# Side-chain replacements in a nanobody against an alpha/beta hydrolase

The target is an alpha/beta hydrolase family protein from Roseobacteraceae.

Target sequence: MGGRVASLIADDLYASGTIAGLLCLGYPFHSQGKPGTRRTEHLADLRTPTLICQGTRDPFGTQDEVAGYDLSDRISLNWVDNGDHDLKTRKRVTGLTPQDSLMQVCEVAAAWCSTLIKR

Starting nanobody (VHH), numbered sequentially along the chain: QVQLVESGGSLVQPGGSLRLSCAASGRTLSLNAMGWFRQAPGKEREFVAAIKSSGGKTNYADSAKGRFTLSRDNTKNTVYLQMNSLKPDDTAVYYCAALLFLWSARPAEDYQYWGQGTQVTVSS

Co-folded model of the target and the binder:
Amino acid sequence: MGGRVASLIADDLYASGTIAGLLCLGYPFHSQGKPGTRRTEHLADLRTPTLICQGTRDPFGTQDEVAGYDLSDRISLNWVDNGDHDLKTRKRVTGLTPQDSLMQVCEVAAAWCSTLIKR
Amino acid sequence: QVQLVESGGSLVQPGGSLRLSCAASGRTLSLNAMGWFRQAPGKEREFVAAIKSSGGKTNYADSAKGRFTLSRDNTKNTVYLQMNSLKPDDTAVYYCAALLFLWSARPAEDYQYWGQGTQVTVSS
Repeated sequence: MGGRVASLIADDLYASGTIAGLLCLGYPFHSQGKPGTRRTEHLADLRTPTLICQGTRDPFGTQDEVAGYDLSDRISLNWVDNGDHDLKTRKRVTGLTPQDSLMQVCEVAAAWCSTLIKR
Repeated sequence: QVQLVESGGSLVQPGGSLRLSCAASGRTLSLNAMGWFRQAPGKEREFVAAIKSSGGKTNYADSAKGRFTLSRDNTKNTVYLQMNSLKPDDTAVYYCAALLFLWSARPAEDYQYWGQGTQVTVSS
């Protein structure tokens, strides 16, 4: 629930200059396994630059489910192939160890942060 | 980490149609948009169209609206630009581009990955 709360207050903090952006590692788009409980209306108009690193099989919002969502142009998605809500993956499926997959997430997040600083 | 390969550029007559393709490979799950820019001789590179990975929302430059259609085949990580009613003013090198991070303004400076370009010539 922390990521959802952060996204609800982010624009006030962003407008005041208190934050430069929002990074979520696993966003709860809906209740676990219950796509009909989706509560994402505020994300359509979010003004805060946001990066969501999400596992493609995350039960709080899978890649197939989120593909149809109306999300702000300020929200970027970084999909972790075969990742769950904790961004854990299985080597048999991806060919990558959990550490390798985490390093890829860190690389993307660092690059994203760099673009915030330079703007 | 992402390679973009365009194809489909050719010589066509005014009023003709042409379909451009751009195939992405590499770490494509991090891409949030793909699109097309073009550059005519002696002019700055200009935005043509882009499509978001999530939601499939498309944006078109005014010069493209009503004539060009951008679509995406997610199973092949490929975007297509269908260009109809081509005019001599559409003559340019067309570049595929991919956007790792979304921003409210989408000038060329924000796109991280670029293809080599494909020539489109509209001439009698």

Every structure and every effect on binding described here comes from calculation rather than experiment.

## F101S

What happens when serine replaces the binder's F101 in CDR3? Predicted affinity is far lower. The phenylalanine ring lies against target L51, V108, A111, W112 and T115, whereas the serine variant cannot be placed reliably on the target. A small polar side chain probably leaves this largely hydrophobic patch uncovered.

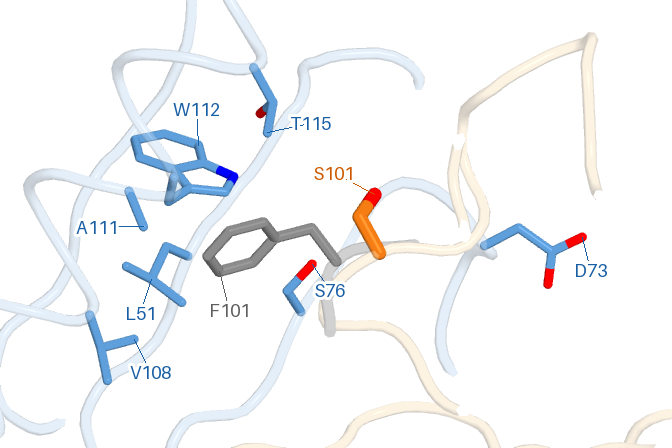
F101S near target L51, V108, A111, W112 and T115, with the old side chain gray, the new one orange and target residues blue. Only one of the repeated predictions is pictured each time, with dashes for its possible hydrogen bonds; only those that persist from model to model count as bonds in the text.

## R27Y, L29I, K52R and W103R

How does the starting design respond to R27Y, L29I, K52R and W103R, spread over its three CDRs? The modelled interface deteriorates sharply, leaving the binding position uncertain. Originally, binder R27 rests on target Q104, L29 on target W79 and D81, and W103 on target P49, T115 and L116. Binder K52 forms a salt bridge with target D73 and a hydrogen bond to the backbone of target L71. Arginine may suit the tryptophan's mostly nonpolar site poorly, but no single replacement can be blamed.

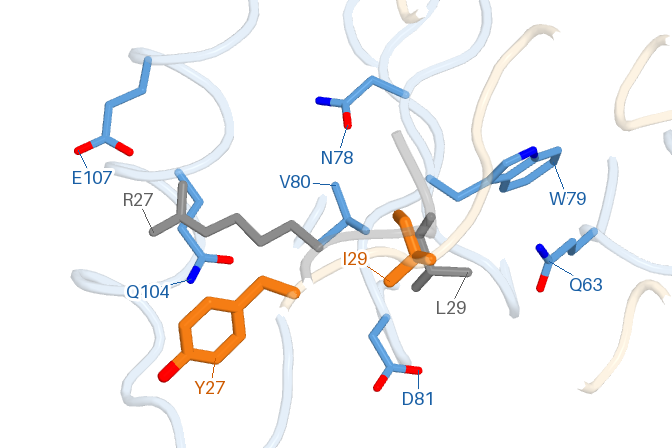
L29I and R27Y, overlaid on the earlier design's pose, near target W79, D81, Q104 and E107.

## S30L, K52I, F101Y and W103I

And S30L, K52I, F101Y and W103I together? This variant scores far below the start and has no dependable placement. Leucine cannot reproduce the side-chain hydrogen bond from binder S30 to target N78, nor can isoleucine pair with target D73 as lysine does. Both CDR3 rings change too, so the causes remain entangled.

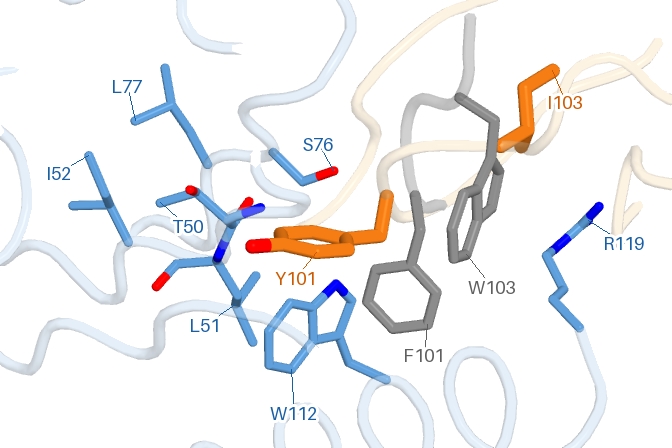
F101Y and W103I, superimposed on the earlier pose, near target L51, S76, W112 and R119.

## Q112N

What does Q112N, which shortens a CDR3 side chain by one carbon, do? It is predicted to strengthen binding, and the variant becomes the best design so far. Neither amide makes lasting contact with the target. Elsewhere, binder L29 gains a backbone-to-backbone hydrogen bond with target W79. An indirect adjustment of the loops is possible, though the contacts do not show how it would arise.

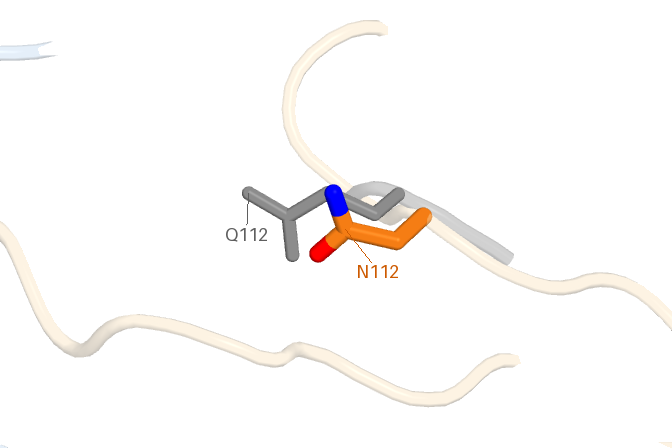
Q112N in the binder, with no target residue near enough to draw.

## N32S

With N112 carried forward, how does N32S in CDR1 fare? The calculation strongly disfavors it. Binder N32 sits against target S76 and L77 and hydrogen bonds to the L77 backbone; with serine, no trustworthy arrangement emerges. Serine is also polar, but may be too short to reach that strand.

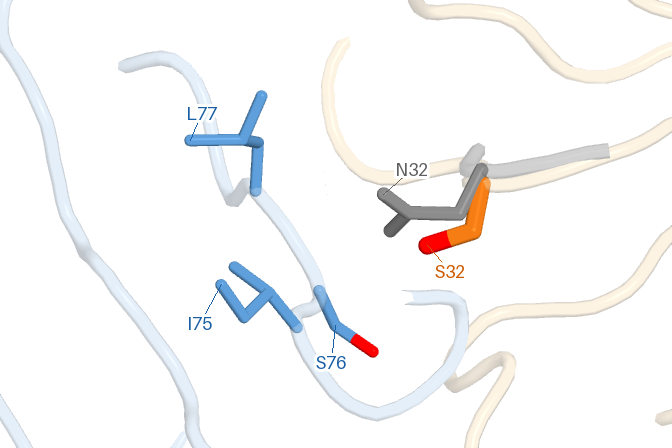
N32S beside target I75, S76 and L77.

## K52N and F101M

Suppose we combine K52N with F101M instead: which way does the prediction move? Predicted affinity is much lower than for the best design so far, and the complex cannot be modelled with confidence. Asparagine removes the charge facing target D73, while methionine puts a flexible chain where a flat ring meets target L51 and W112. Either loss could matter.

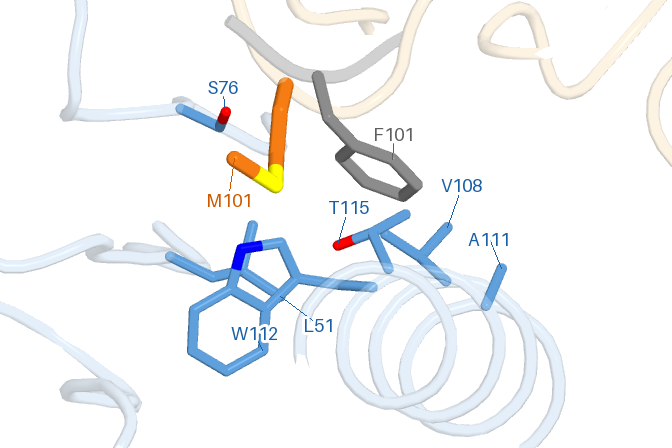
F101M among target L51, V108, A111, W112 and T115.

## L102T

What about L102T in CDR3? The modelled interface deteriorates, so leucine stays. Threonine preserves the contact with target D73 and the backbone hydrogen bond to target S76, and also reaches target R74. Binder F101 gains contact with target S76, but binder W103 loses its hold on target P49, T115 and L116. The beta-branched threonine may reshape the loop at its neighbor's expense.

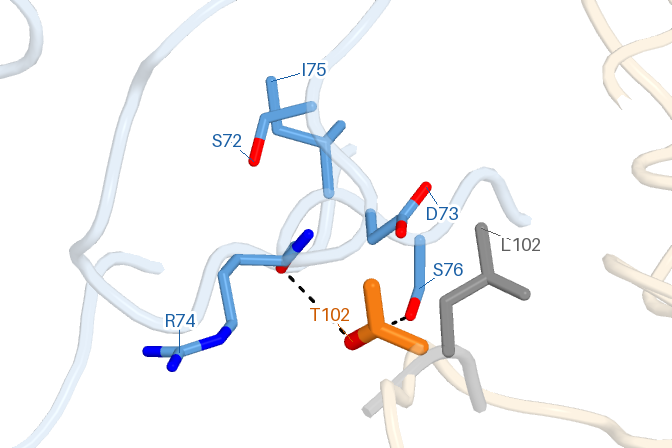
L102T alongside target D73, R74 and S76.

## R27Y

How does R27Y behave on its own? It scores below the best design so far and is dropped. Tyrosine keeps this CDR1 position's contact with target Q104 and adds target V108, so the contacts do not explain the decline. Losing a positive charge near target E107 is one possible reason.

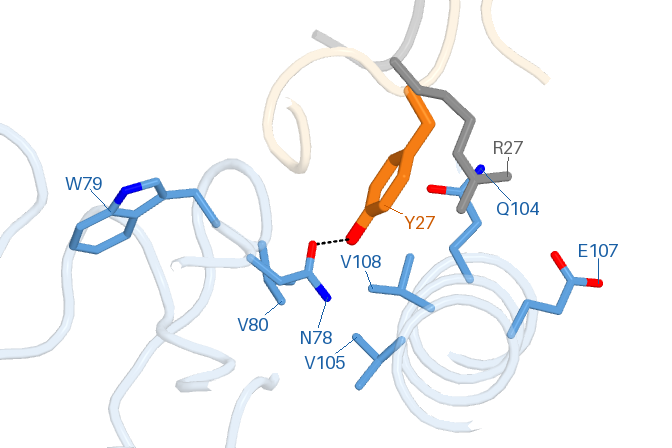
R27Y near target W79, Q104, E107 and V108.

## S53L and S54V

What follows when two CDR2 serines turn hydrophobic, through S53L and S54V? Predicted affinity is higher, and both replacements join N112 in the best design so far. Binder S54 only grazes target V66, A67 and L77, whereas valine settles against target V66, L71 and L77. Binder position 53 goes from no stable contact to brushing target A67. Burial of nonpolar surface by the valine is a plausible explanation, although neither replacement is tested alone.

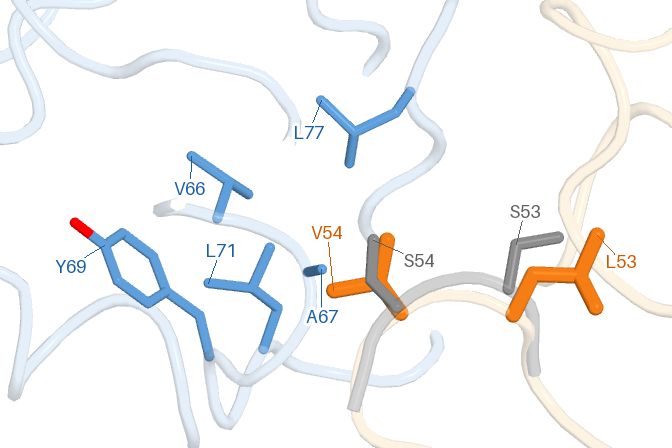
S54V and S53L facing target V66, A67, L71 and L77.

## K52E

What is the effect of reversing a CDR2 charge with K52E? It is predicted to weaken binding greatly. In the best design so far, binder K52 hydrogen bonds to the backbone of target L71 and S72 and pairs with target D73. The glutamate variant finds no reliable position. Its carboxylate cannot donate those hydrogen bonds and would be expected to repel the aspartate.

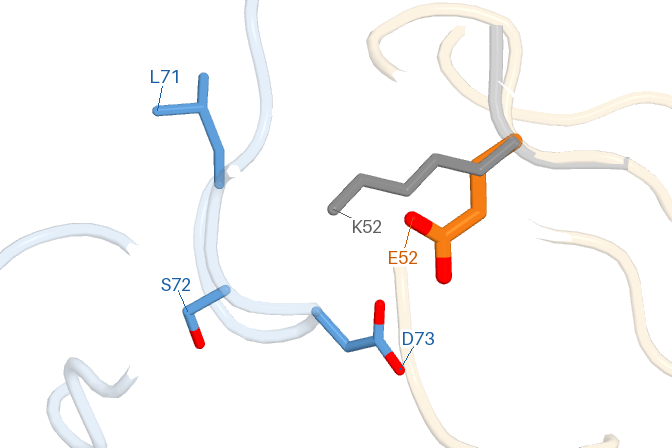
K52E, laid onto the earlier design's pose, beside target L71, S72 and D73.

## L29F, S30D, L53Y and L102I

Where does a variant with L29F, S30D, L53Y and L102I land? It scores far below the best design so far. Binder F29 still meets target W79 and D81 but lacks the backbone hydrogen bond to W79. Binder D30 trades serine's hydrogen bond to target N78 for glancing contacts. Binder Y53 and I102 keep their predecessors' contacts, and V54 adds target Y69. The lost CDR1 hydrogen bonds may account for the decline, but the replacements are not separated.

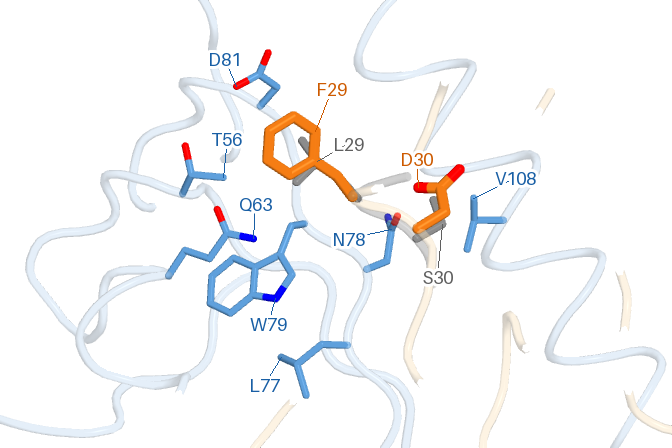
L29F and S30D near target L77, N78, W79 and D81.

## V54R, L100M, L102E and W103Y

What would you expect from V54R, L100M, L102E and W103Y? The modelled interface deteriorates severely. Binder R54 touches target A67 and L71 and hydrogen bonds to the target Y69 backbone, but gives up valine's contacts with target V66 and L77. Binder K52 and G55 lose their hydrogen bonds to target L71 and A67, respectively.

In CDR3, binder M100 reaches target V108, where leucine only skims target S76. Binder E102 keeps its backbone hydrogen bond but brings negative charge close to target D73. Binder Y103 merely brushes that aspartate, in place of tryptophan's contacts, at this stage, with target P49, R74 and R119. Repulsion and lost packing probably both contribute.

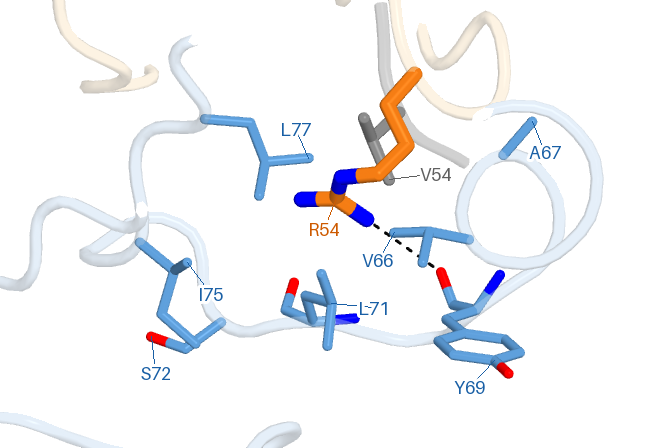
V54R among target V66, A67, Y69, L71 and L77.

## F101M

How does F101M do with binder K52 left in place? Predicted affinity is far lower. Of the ring's partners, methionine retains only target W112. Binder L29 also loses its packing and backbone hydrogen bond with target W79, and binder R27 loses a salt bridge that it now makes with target E107. Hydrophobicity alone seems insufficient: the ring's shape may help seat the whole nanobody.

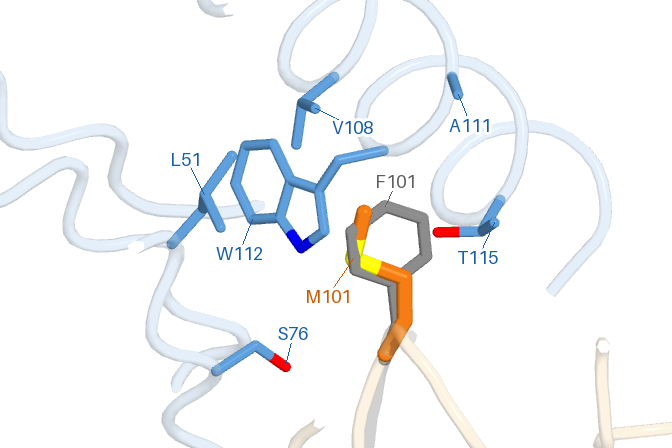
F101M beside target L51, V108, W112 and T115.

## F101S and R106K

What if F101S is paired with R106K, also in CDR3? The pair is heavily disfavored by the calculation. Serine makes only faint contact with target S76, W112 and T115, and neither residue at binder position 106 steadily engages the target. The hydrogen bond from binder S30 to target N78 disappears, as does the salt bridge from binder K57 to target D73. Given the result for F101S alone, the missing ring is the likelier cause.

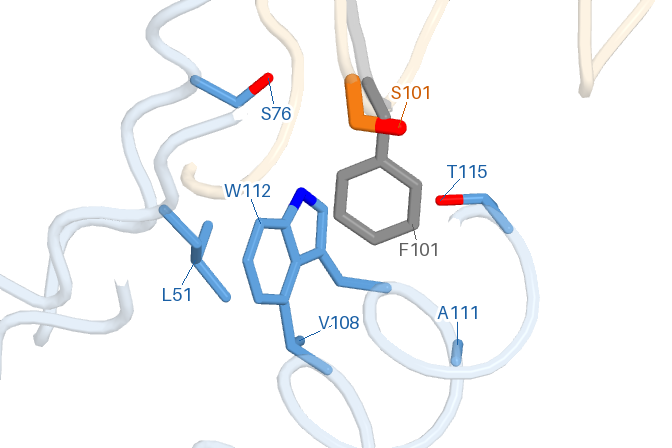
F101S near target L51, S76, W112 and T115.

## L31I, L99M, A105L and P107A

What comes of L31I in CDR1 with L99M, A105L and P107A in CDR3? The modelled interface improves, and all four are kept. None of these positions holds a steady contact with the target, before or after. Binder W103 gains a hydrogen bond to target T115, while binder K57 loses its salt bridge with target D73. The replacements may act through loop shape, but the contacts offer no clear explanation and none can be credited individually.

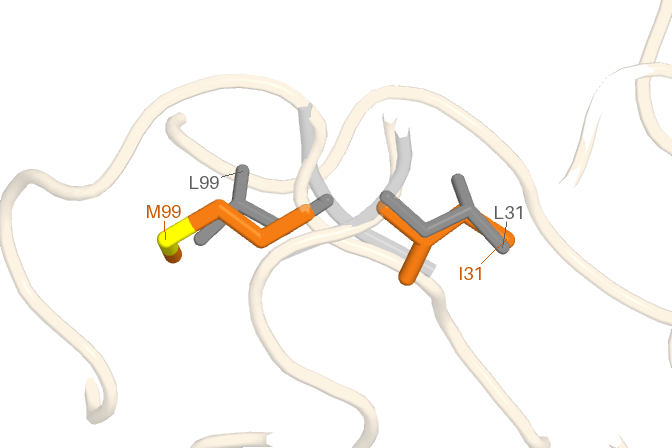
L31I and L99M in the binder, with no target residue close enough to show.

## What does this target want from a binder?

The best design overall carries L31I, S53L, S54V, L99M, A105L, P107A and Q112N. It scores far above the start, and its interface is predicted with confidence.

Final sequence: QVQLVESGGSLVQPGGSLRLSCAASGRTLSINAMGWFRQAPGKEREFVAAIKLVGGKTNYADSAKGRFTLSRDNTKNTVYLQMNSLKPDDTAVYYCAAMLFLWSLRAAEDYNYWGQGTQVTVSS

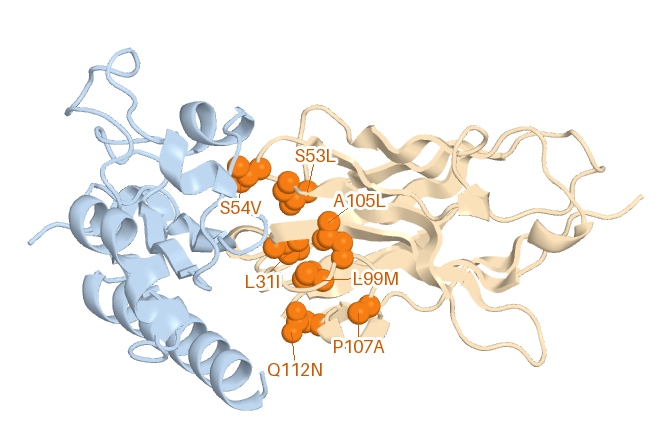
The final complex, with the target pale blue, the binder pale orange and side chains that differ from the start as orange spheres.

In CDR3, the predictions favor phenylalanine at binder position 101, covering target L51, V108, A111, W112 and T115. Beside it, leucine is preferred at 102, its backbone bonded to target S76. Binder W103 lies against target P49, T115, L116 and R119, and binder D110 pairs with that arginine.

In CDR2, they favor lysine at 52 opposite target D73, and the hydrophobic pair L53 and V54, with the valine against target V66, L71 and L77. Binder G55 adds a backbone hydrogen bond to target A67. In CDR1, they favor N32, S30 and the backbone of L29 hydrogen bonding along the target strand at L77, N78 and W79, with binder R27 facing target Q104 and E107.

The calculation disfavors serine or methionine at binder position 101, an acid at 52, serine at 32, threonine at 102 and tyrosine at 27. Acids at 30 and 102 are also suspect, though they appear only in combinations. The predicted gains come from keeping the main contacts while adding nonpolar packing in CDR2 and varying loop residues that do not touch the target.